# Antibody substitutions against an Mth938-like protein

The target is an Mth938-like domain-containing protein from Alphaproteobacteria.

Target sequence: MSEDKTQIIDLLKTSNKKPTVIRNHSEKGFFVDNRLYQHSIIIDTFSVRKWKLRNKKIEESDFNFLDNLNSYPELVLLGVGNIIEEPFFEIRSKMSKLSIPIEIMTTPAACRTWNVLLSEGRNSLACIKHEY

Starting antibody Fv, numbered sequentially along each chain: VH: QVQLQESGPGLVKPSETLSLTCAVSGYSVSGYPSLGWIRQPPGKGLEWIGSIRNDGSTKYNPSLKSRVTISVDTSKNQFSLKLSSVTAADTAVYYCAGVEGSFGLFDNWGQGTLVTVSS VL: QSVLTQPPSVSAAPGQKVTISCSGSSSNIGDEQVSWYQQLPGTAPKKLIYDDDERPSGIPDRFSGSKSGTSATLGITGLQTGDEADYYCGTIDSSLGIVFGGGTKLEIK

Every structure and binding outcome here is a computer prediction rather than a measurement.

## Light-chain Y50→Q and S57→L

Do framework Y50→Q and CDR-L2 S57→L damage predicted binding?

Result: They don't; predicted binding is stable.

Q50 still touches target K17, but trades packing on F46 for a hydrogen bond to its backbone and loses the bond to K18. L57 keeps its backbone bonds to target N16 and adds packing on K18. Gains and losses may cancel, and the starting antibody remains the working design.

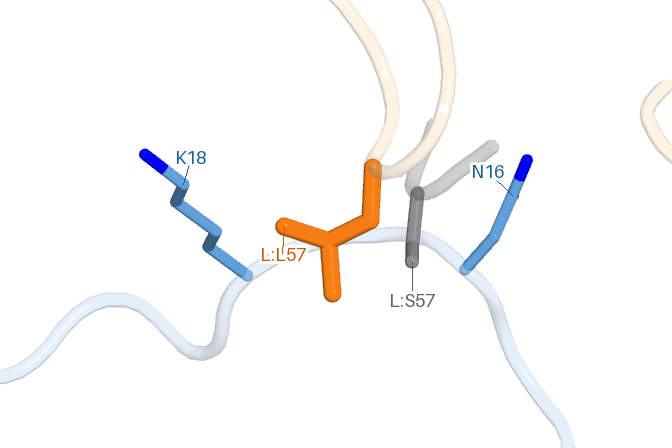
Light-chain S57→L beside target N16 and K18, with the old side chain gray, the new one orange and target residues blue. Here and below, any dashes link polar atoms that lie close in one sampled model; only those that persist from model to model count as bonds in the text.

## Heavy-chain F103→K and light-chain E32→T

Do F103→K in CDR-H3 and E32→T in CDR-L1 make a better or a worse binder?

Result: A far worse one, the prediction says.

F103 packs against target I42, D44, R49, F65, L69 and L125, while E32 forms a salt bridge with R49. The mutant cannot be placed reliably, so its contacts are unknown. Putting a charge in a largely hydrophobic patch and removing a salt bridge could each be costly. Both substitutions are dropped.

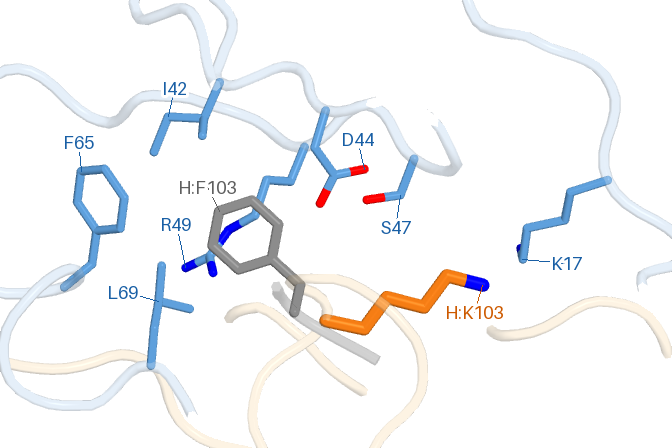
Heavy-chain F103→K among target I42, D44, R49, F65 and L69.

## Heavy-chain G101→S

Good or bad for predicted binding: G101→S in CDR-H3?

Result: Good.

Glycine only grazes target D44. Serine hydrogen-bonds to it, and neighboring heavy-chain S102 gains a bond to target N123. A small hydroxyl group seems well suited to the aspartate, adding a partner with little bulk. This mutant becomes the working design.

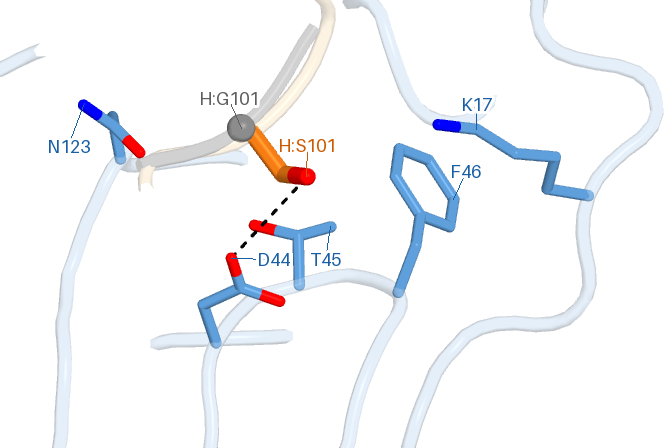
Heavy-chain G101→S near target D44, T45, F46 and N123.

## Light-chain G30→A

Which is predicted to bind more tightly, the CDR-L1 mutant G30→A or the working design?

Result: Neither; they look equivalent.

G30 only brushes target K52, and alanine makes no lasting contact. The added methyl group apparently has nothing to pack against, and G30 stays.

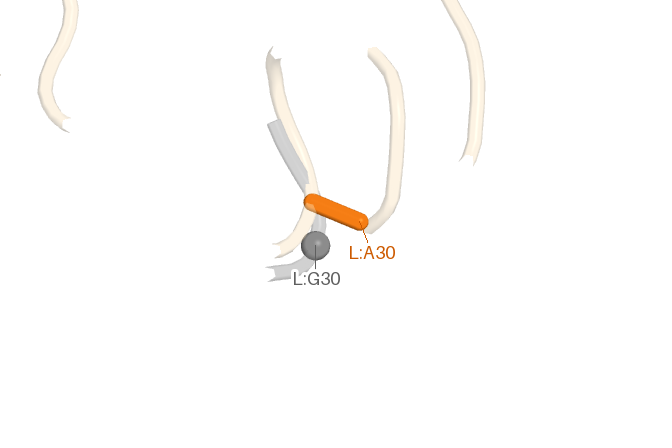
Light-chain G30→A, with no target residue near enough to draw.

## Heavy-chain S101→W

Does S101→W in CDR-H3 damage predicted binding?

Result: It does; predicted binding suffers.

Tryptophan packs on target S15, K17 and F46 and makes a backbone bond to N70, but gives up the hydrogen bond to D44. The antibody also shifts on the target. Extra surface seems a poor exchange for serine's compact polar fit, so S101 stays.

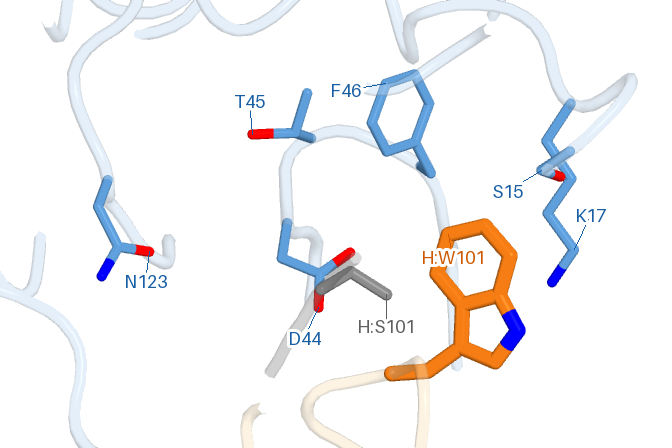
Heavy-chain S101→W near target S15, K17, D44 and F46.

## Light-chain P56→R

Does P56→R in CDR-L2 make a better or a worse binder?

Result: A much worse one, as modelled.

Both residues pack on target N16, and arginine adds a hydrogen bond to the backbone of S15. Although heavy-chain S102 loses its bond to target N123, the contacts hardly explain so large a drop. Proline's rigidity may matter, or a positive charge may be unwelcome near target K17. P56 is kept.

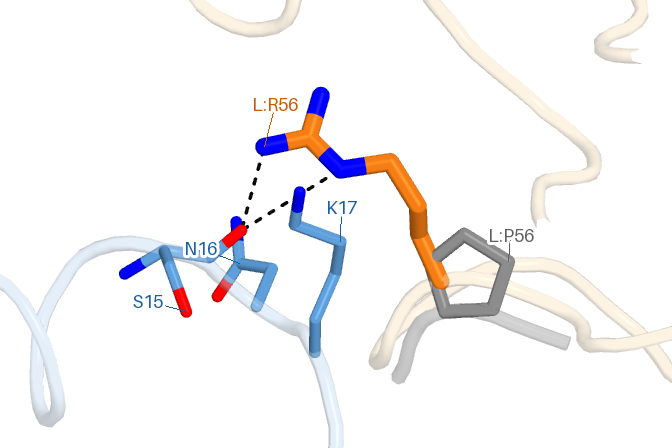
Light-chain P56→R beside target S15, N16 and K17.

## Light-chain D31→E

Good or bad for predicted binding: D31→E in CDR-L1?

Result: Neither good nor bad.

Both acids form a salt bridge with target K52, whose flexible side chain can probably accommodate either length. The working design keeps D31.

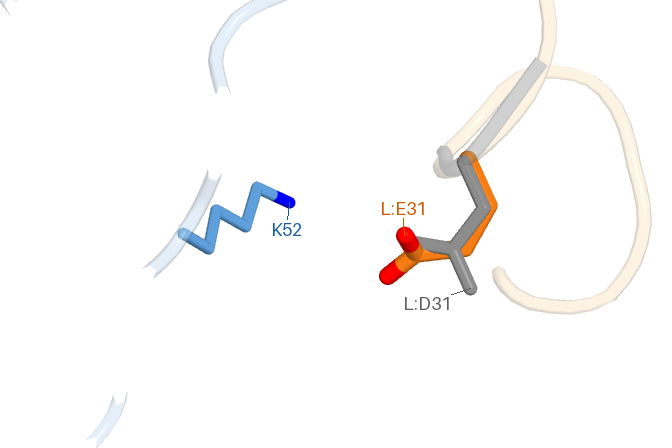
Light-chain D31→E beside target K52.

## Heavy-chain S101→H and light-chain E54→W

Which is predicted to bind more tightly, the working design or the mutant with S101→H in CDR-H3 and E54→W in CDR-L2?

Result: The working design, by a wide margin.

H101 makes a backbone bond to target N70 but loses serine's bond to D44. W54 packs on target K17 and R35 in place of glutamate's salt bridges to K18 and R35, and the antibody shifts. Each substitution trades a polar pairing for bulk, so either could be responsible. Neither is kept.

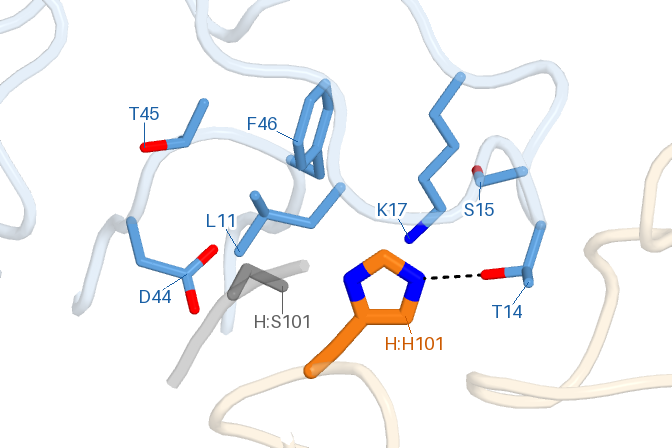
Heavy-chain S101→H near target S15, K17, D44 and F46.

## Heavy-chain Y27→N and S57→Y

Do Y27→N in CDR-H1 and S57→Y in CDR-H2 damage predicted binding?

Result: They do; predicted binding suffers badly.

Y27 packs on target I9, D10 and L11, while S57 merely skims Y72. Neither replacement holds a contact, and the antibody moves. The cost cannot be assigned to either substitution alone, and both are dropped.

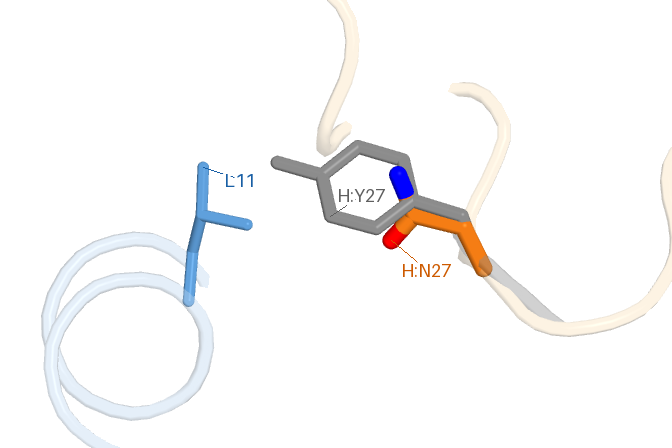
Heavy-chain Y27→N near target L11, with the old binder overlaid on the new pose.

## Heavy-chain P33→A

Does P33→A in CDR-H1 make a better or a worse binder?

Result: A better one, by prediction.

Proline packs on target L11 and N123. With alanine the antibody shifts, and A33 packs on target N70, joined by heavy-chain S34 and V99. Removing the ring may let the loop settle against N70, although similar contacts appear in mutants that fare worse, so they cannot be the whole explanation. This mutant becomes the working design.

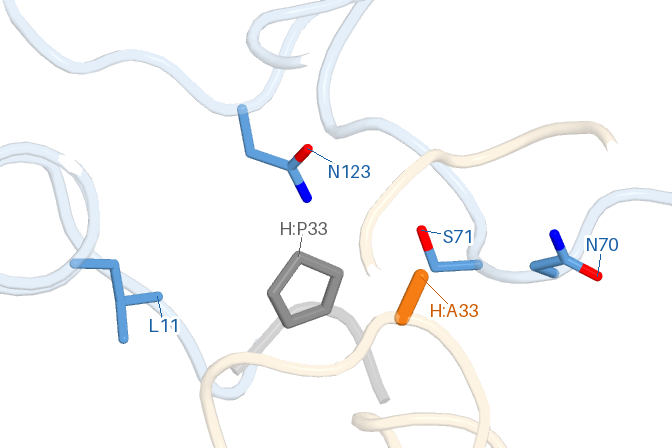
Heavy-chain P33→A near target L11, N70, S71 and N123.

## Heavy-chain N54→R

Good or bad for predicted binding: N54→R in CDR-H2?

Result: It makes little difference.

Asparagine grazes target S71, and arginine grazes S71 and N123. At this edge of the interface, the added length and charge find no firm partner. N54 stays.

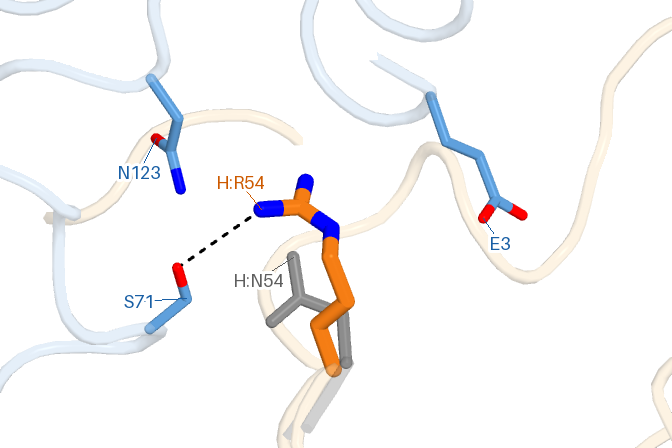
Heavy-chain N54→R near target E3, S71 and N123.

## Light-chain Q33→L

Which is predicted to bind more tightly, the CDR-L1 mutant Q33→L or the working design?

Result: The working design, by far.

Both side chains pack on target R49, so the local contacts do not explain the gap. Elsewhere, heavy-chain S102 loses its hydrogen bond to target S71. A polar amide may suit the arginine's surroundings better than leucine does, and Q33 is retained.

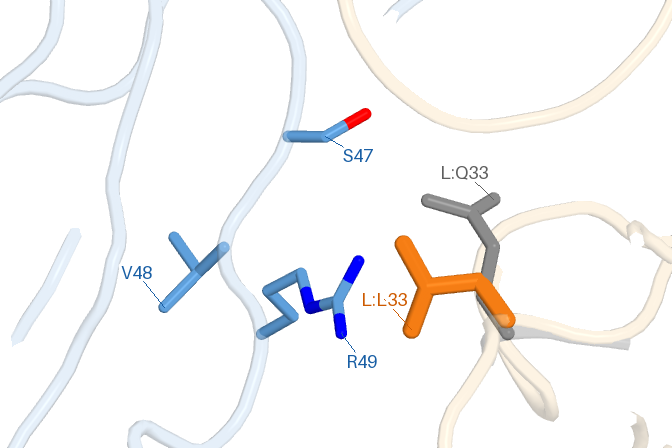
Light-chain Q33→L near target S47, V48 and R49, with the old binder overlaid on the new pose.

## Heavy-chain S102→D

Does S102→D in CDR-H3 damage predicted binding?

Result: It does, severely.

Serine's side chain hydrogen-bonds to target D44 and S71. Aspartate keeps the S71 bond and the backbone bonds to D44 and N70, but brings a negative charge close to D44. Repulsion between the acids is the likely cause, and the antibody shifts. The substitution is discarded.

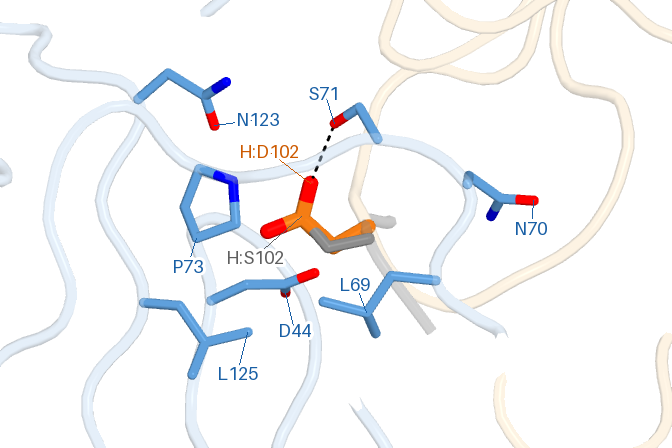
Heavy-chain S102→D among target D44, L69, N70 and S71.

## Heavy-chain F103→L

Does F103→L in CDR-H3 make a better or a worse binder?

Result: Neither; predicted binding stays comparable.

Phenylalanine now packs on target I42, I43, D44, S47, V48, R49 and L125. In a shifted pose, leucine keeps the packing on D44, S47 and L125 and adds a backbone bond to D44. Hydrophobic character seems to count for more here than the ring itself. F103 remains.

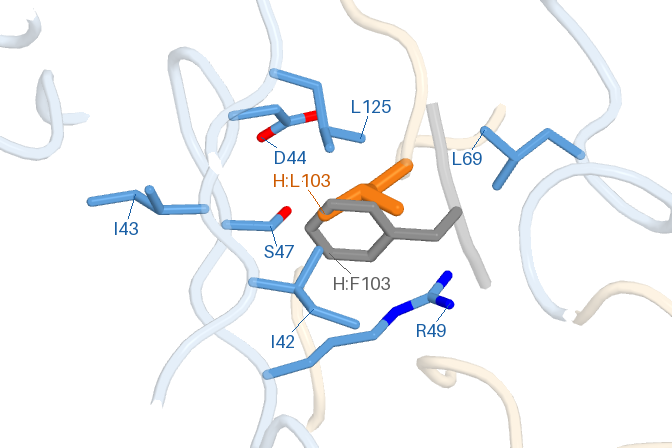
Heavy-chain F103→L among target I42, D44, S47, R49 and L125.

## Light-chain D51→E

Good or bad for predicted binding: D51→E in CDR-L2?

Result: Very bad.

D51 packs on target R49 and holds K50 through a salt bridge and hydrogen bonds involving the backbone. Glutamate loses these, instead touching S47 and V48 and bonding to the V48 backbone as the antibody moves. The charge is unchanged, which suggests that this spot on the target's strand needs a precise side-chain length. D51 stays.

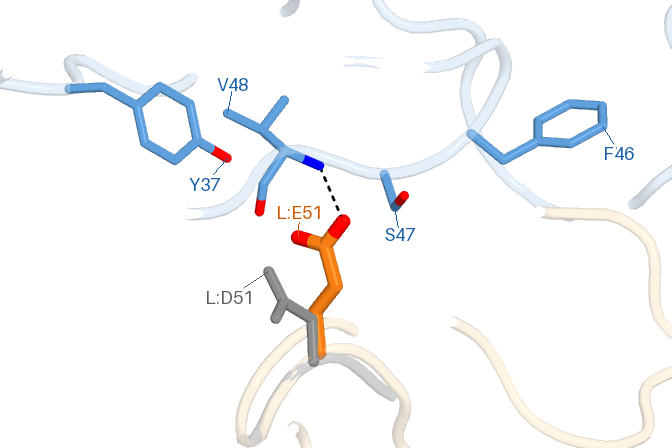
Light-chain D51→E near target F46, S47 and V48, with the old binder overlaid on the new pose.

## Heavy-chain Y27→E and S102→M

Which is predicted to bind more tightly, the working design or the mutant with Y27→E in CDR-H1 and S102→M in CDR-H3?

Result: The mutant.

E27 gives up tyrosine's packing on target L11 and S15 and finds no steady partner. M102 loses serine's side-chain hydrogen bonds but keeps the backbone bonds to target D44 and N70, and packs on D44, P73, N123 and L125. Its flexible, uncharged side chain plausibly fills this space without repelling D44, though neither substitution is tested alone. Evidently the tyrosine is dispensable in this setting. Both substitutions enter the working design.

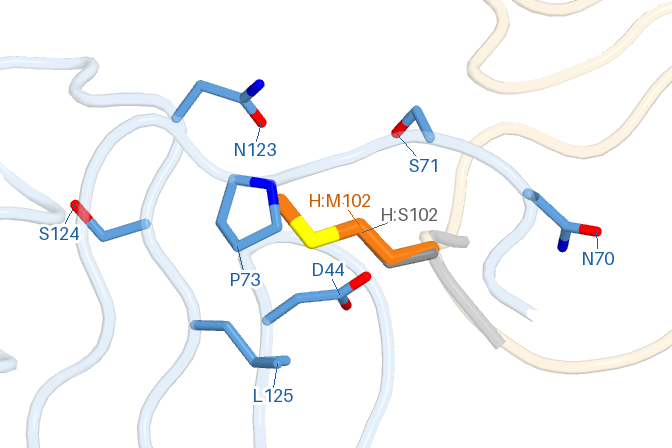
Heavy-chain S102→M among target D44, N70, P73, N123 and L125.

## Light-chain D51→N

Does D51→N in CDR-L2 damage predicted binding?

Result: It does; predicted binding weakens.

Asparagine is about the size of aspartate but neutral. It loses the contacts with target R49 and K50, including the salt bridge, and bonds only to the V48 backbone. Together with the glutamate mutant, this suggests that both charge and length matter. D51 is kept.

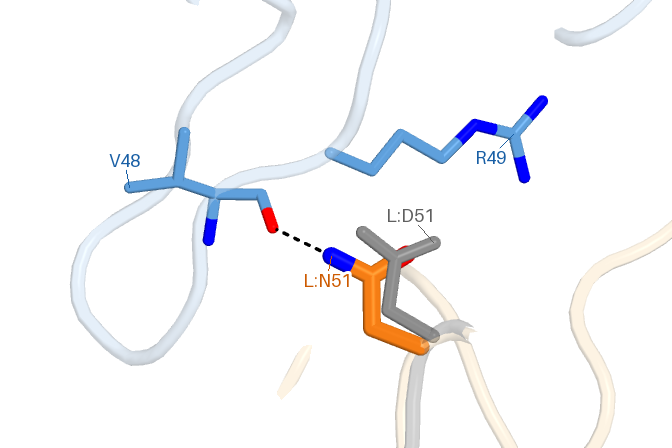
Light-chain D51→N beside target V48 and R49.

## What this target wants from a binder

The best design carries heavy-chain Y27→E, P33→A, G101→S and S102→M, with the light chain unchanged. It is predicted to bind far better than the starting antibody, and its interface is modelled with confidence.

Final sequence: VH: QVQLQESGPGLVKPSETLSLTCAVSGESVSGYASLGWIRQPPGKGLEWIGSIRNDGSTKYNPSLKSRVTISVDTSKNQFSLKLSSVTAADTAVYYCAGVESMFGLFDNWGQGTLVTVSS VL: QSVLTQPPSVSAAPGQKVTISCSGSSSNIGDEQVSWYQQLPGTAPKKLIYDDDERPSGIPDRFSGSKSGTSATLGITGLQTGDEADYYCGTIDSSLGIVFGGGTKLEIK

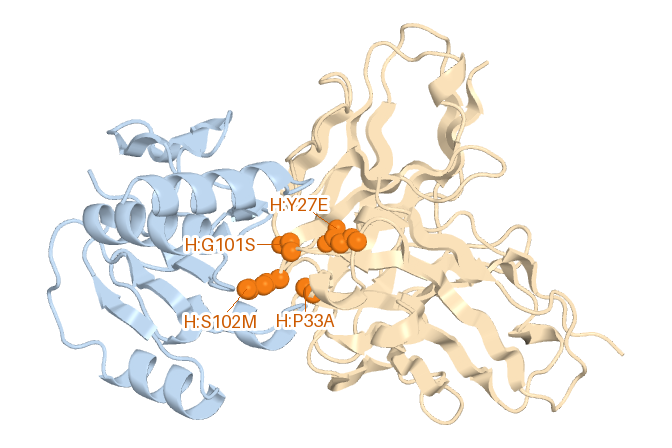
The whole final complex, with the target pale blue, the binder pale orange and side chains that differ from the start as orange spheres.

The predictions favor a heavy-chain CDR-H3 fitted closely around target D44 and N70. Position 101 does best with a small hydrogen-bond donor, serine. Position 102 suits an uncharged residue, with methionine reaching target P73 and L125 in the best design. Position 103 wants a hydrophobic side chain, phenylalanine or leucine, against the strands bearing D44 and L125. Nearby, heavy-chain E100 pairs with target K17, and alanine is preferred to proline at heavy-chain 33, beside target N70.

On the light chain, the favored design answers the target's positive charges with acids: E32 meets R49, D51 and D53 meet K50, D52 meets K52, and E54 meets R35. Position 51 favors aspartate specifically, and Q33 and P56 are best retained. Light-chain 30 and 31 and heavy-chain 54 tolerate the substitutions tried, without gain.

The predictions argue against bulk at heavy-chain 101, an acid at 102 beside target D44, and, less certainly, a charge at 103. On the light chain, they argue against leucine at 33, arginine at 56, and lengthening or neutralizing D51.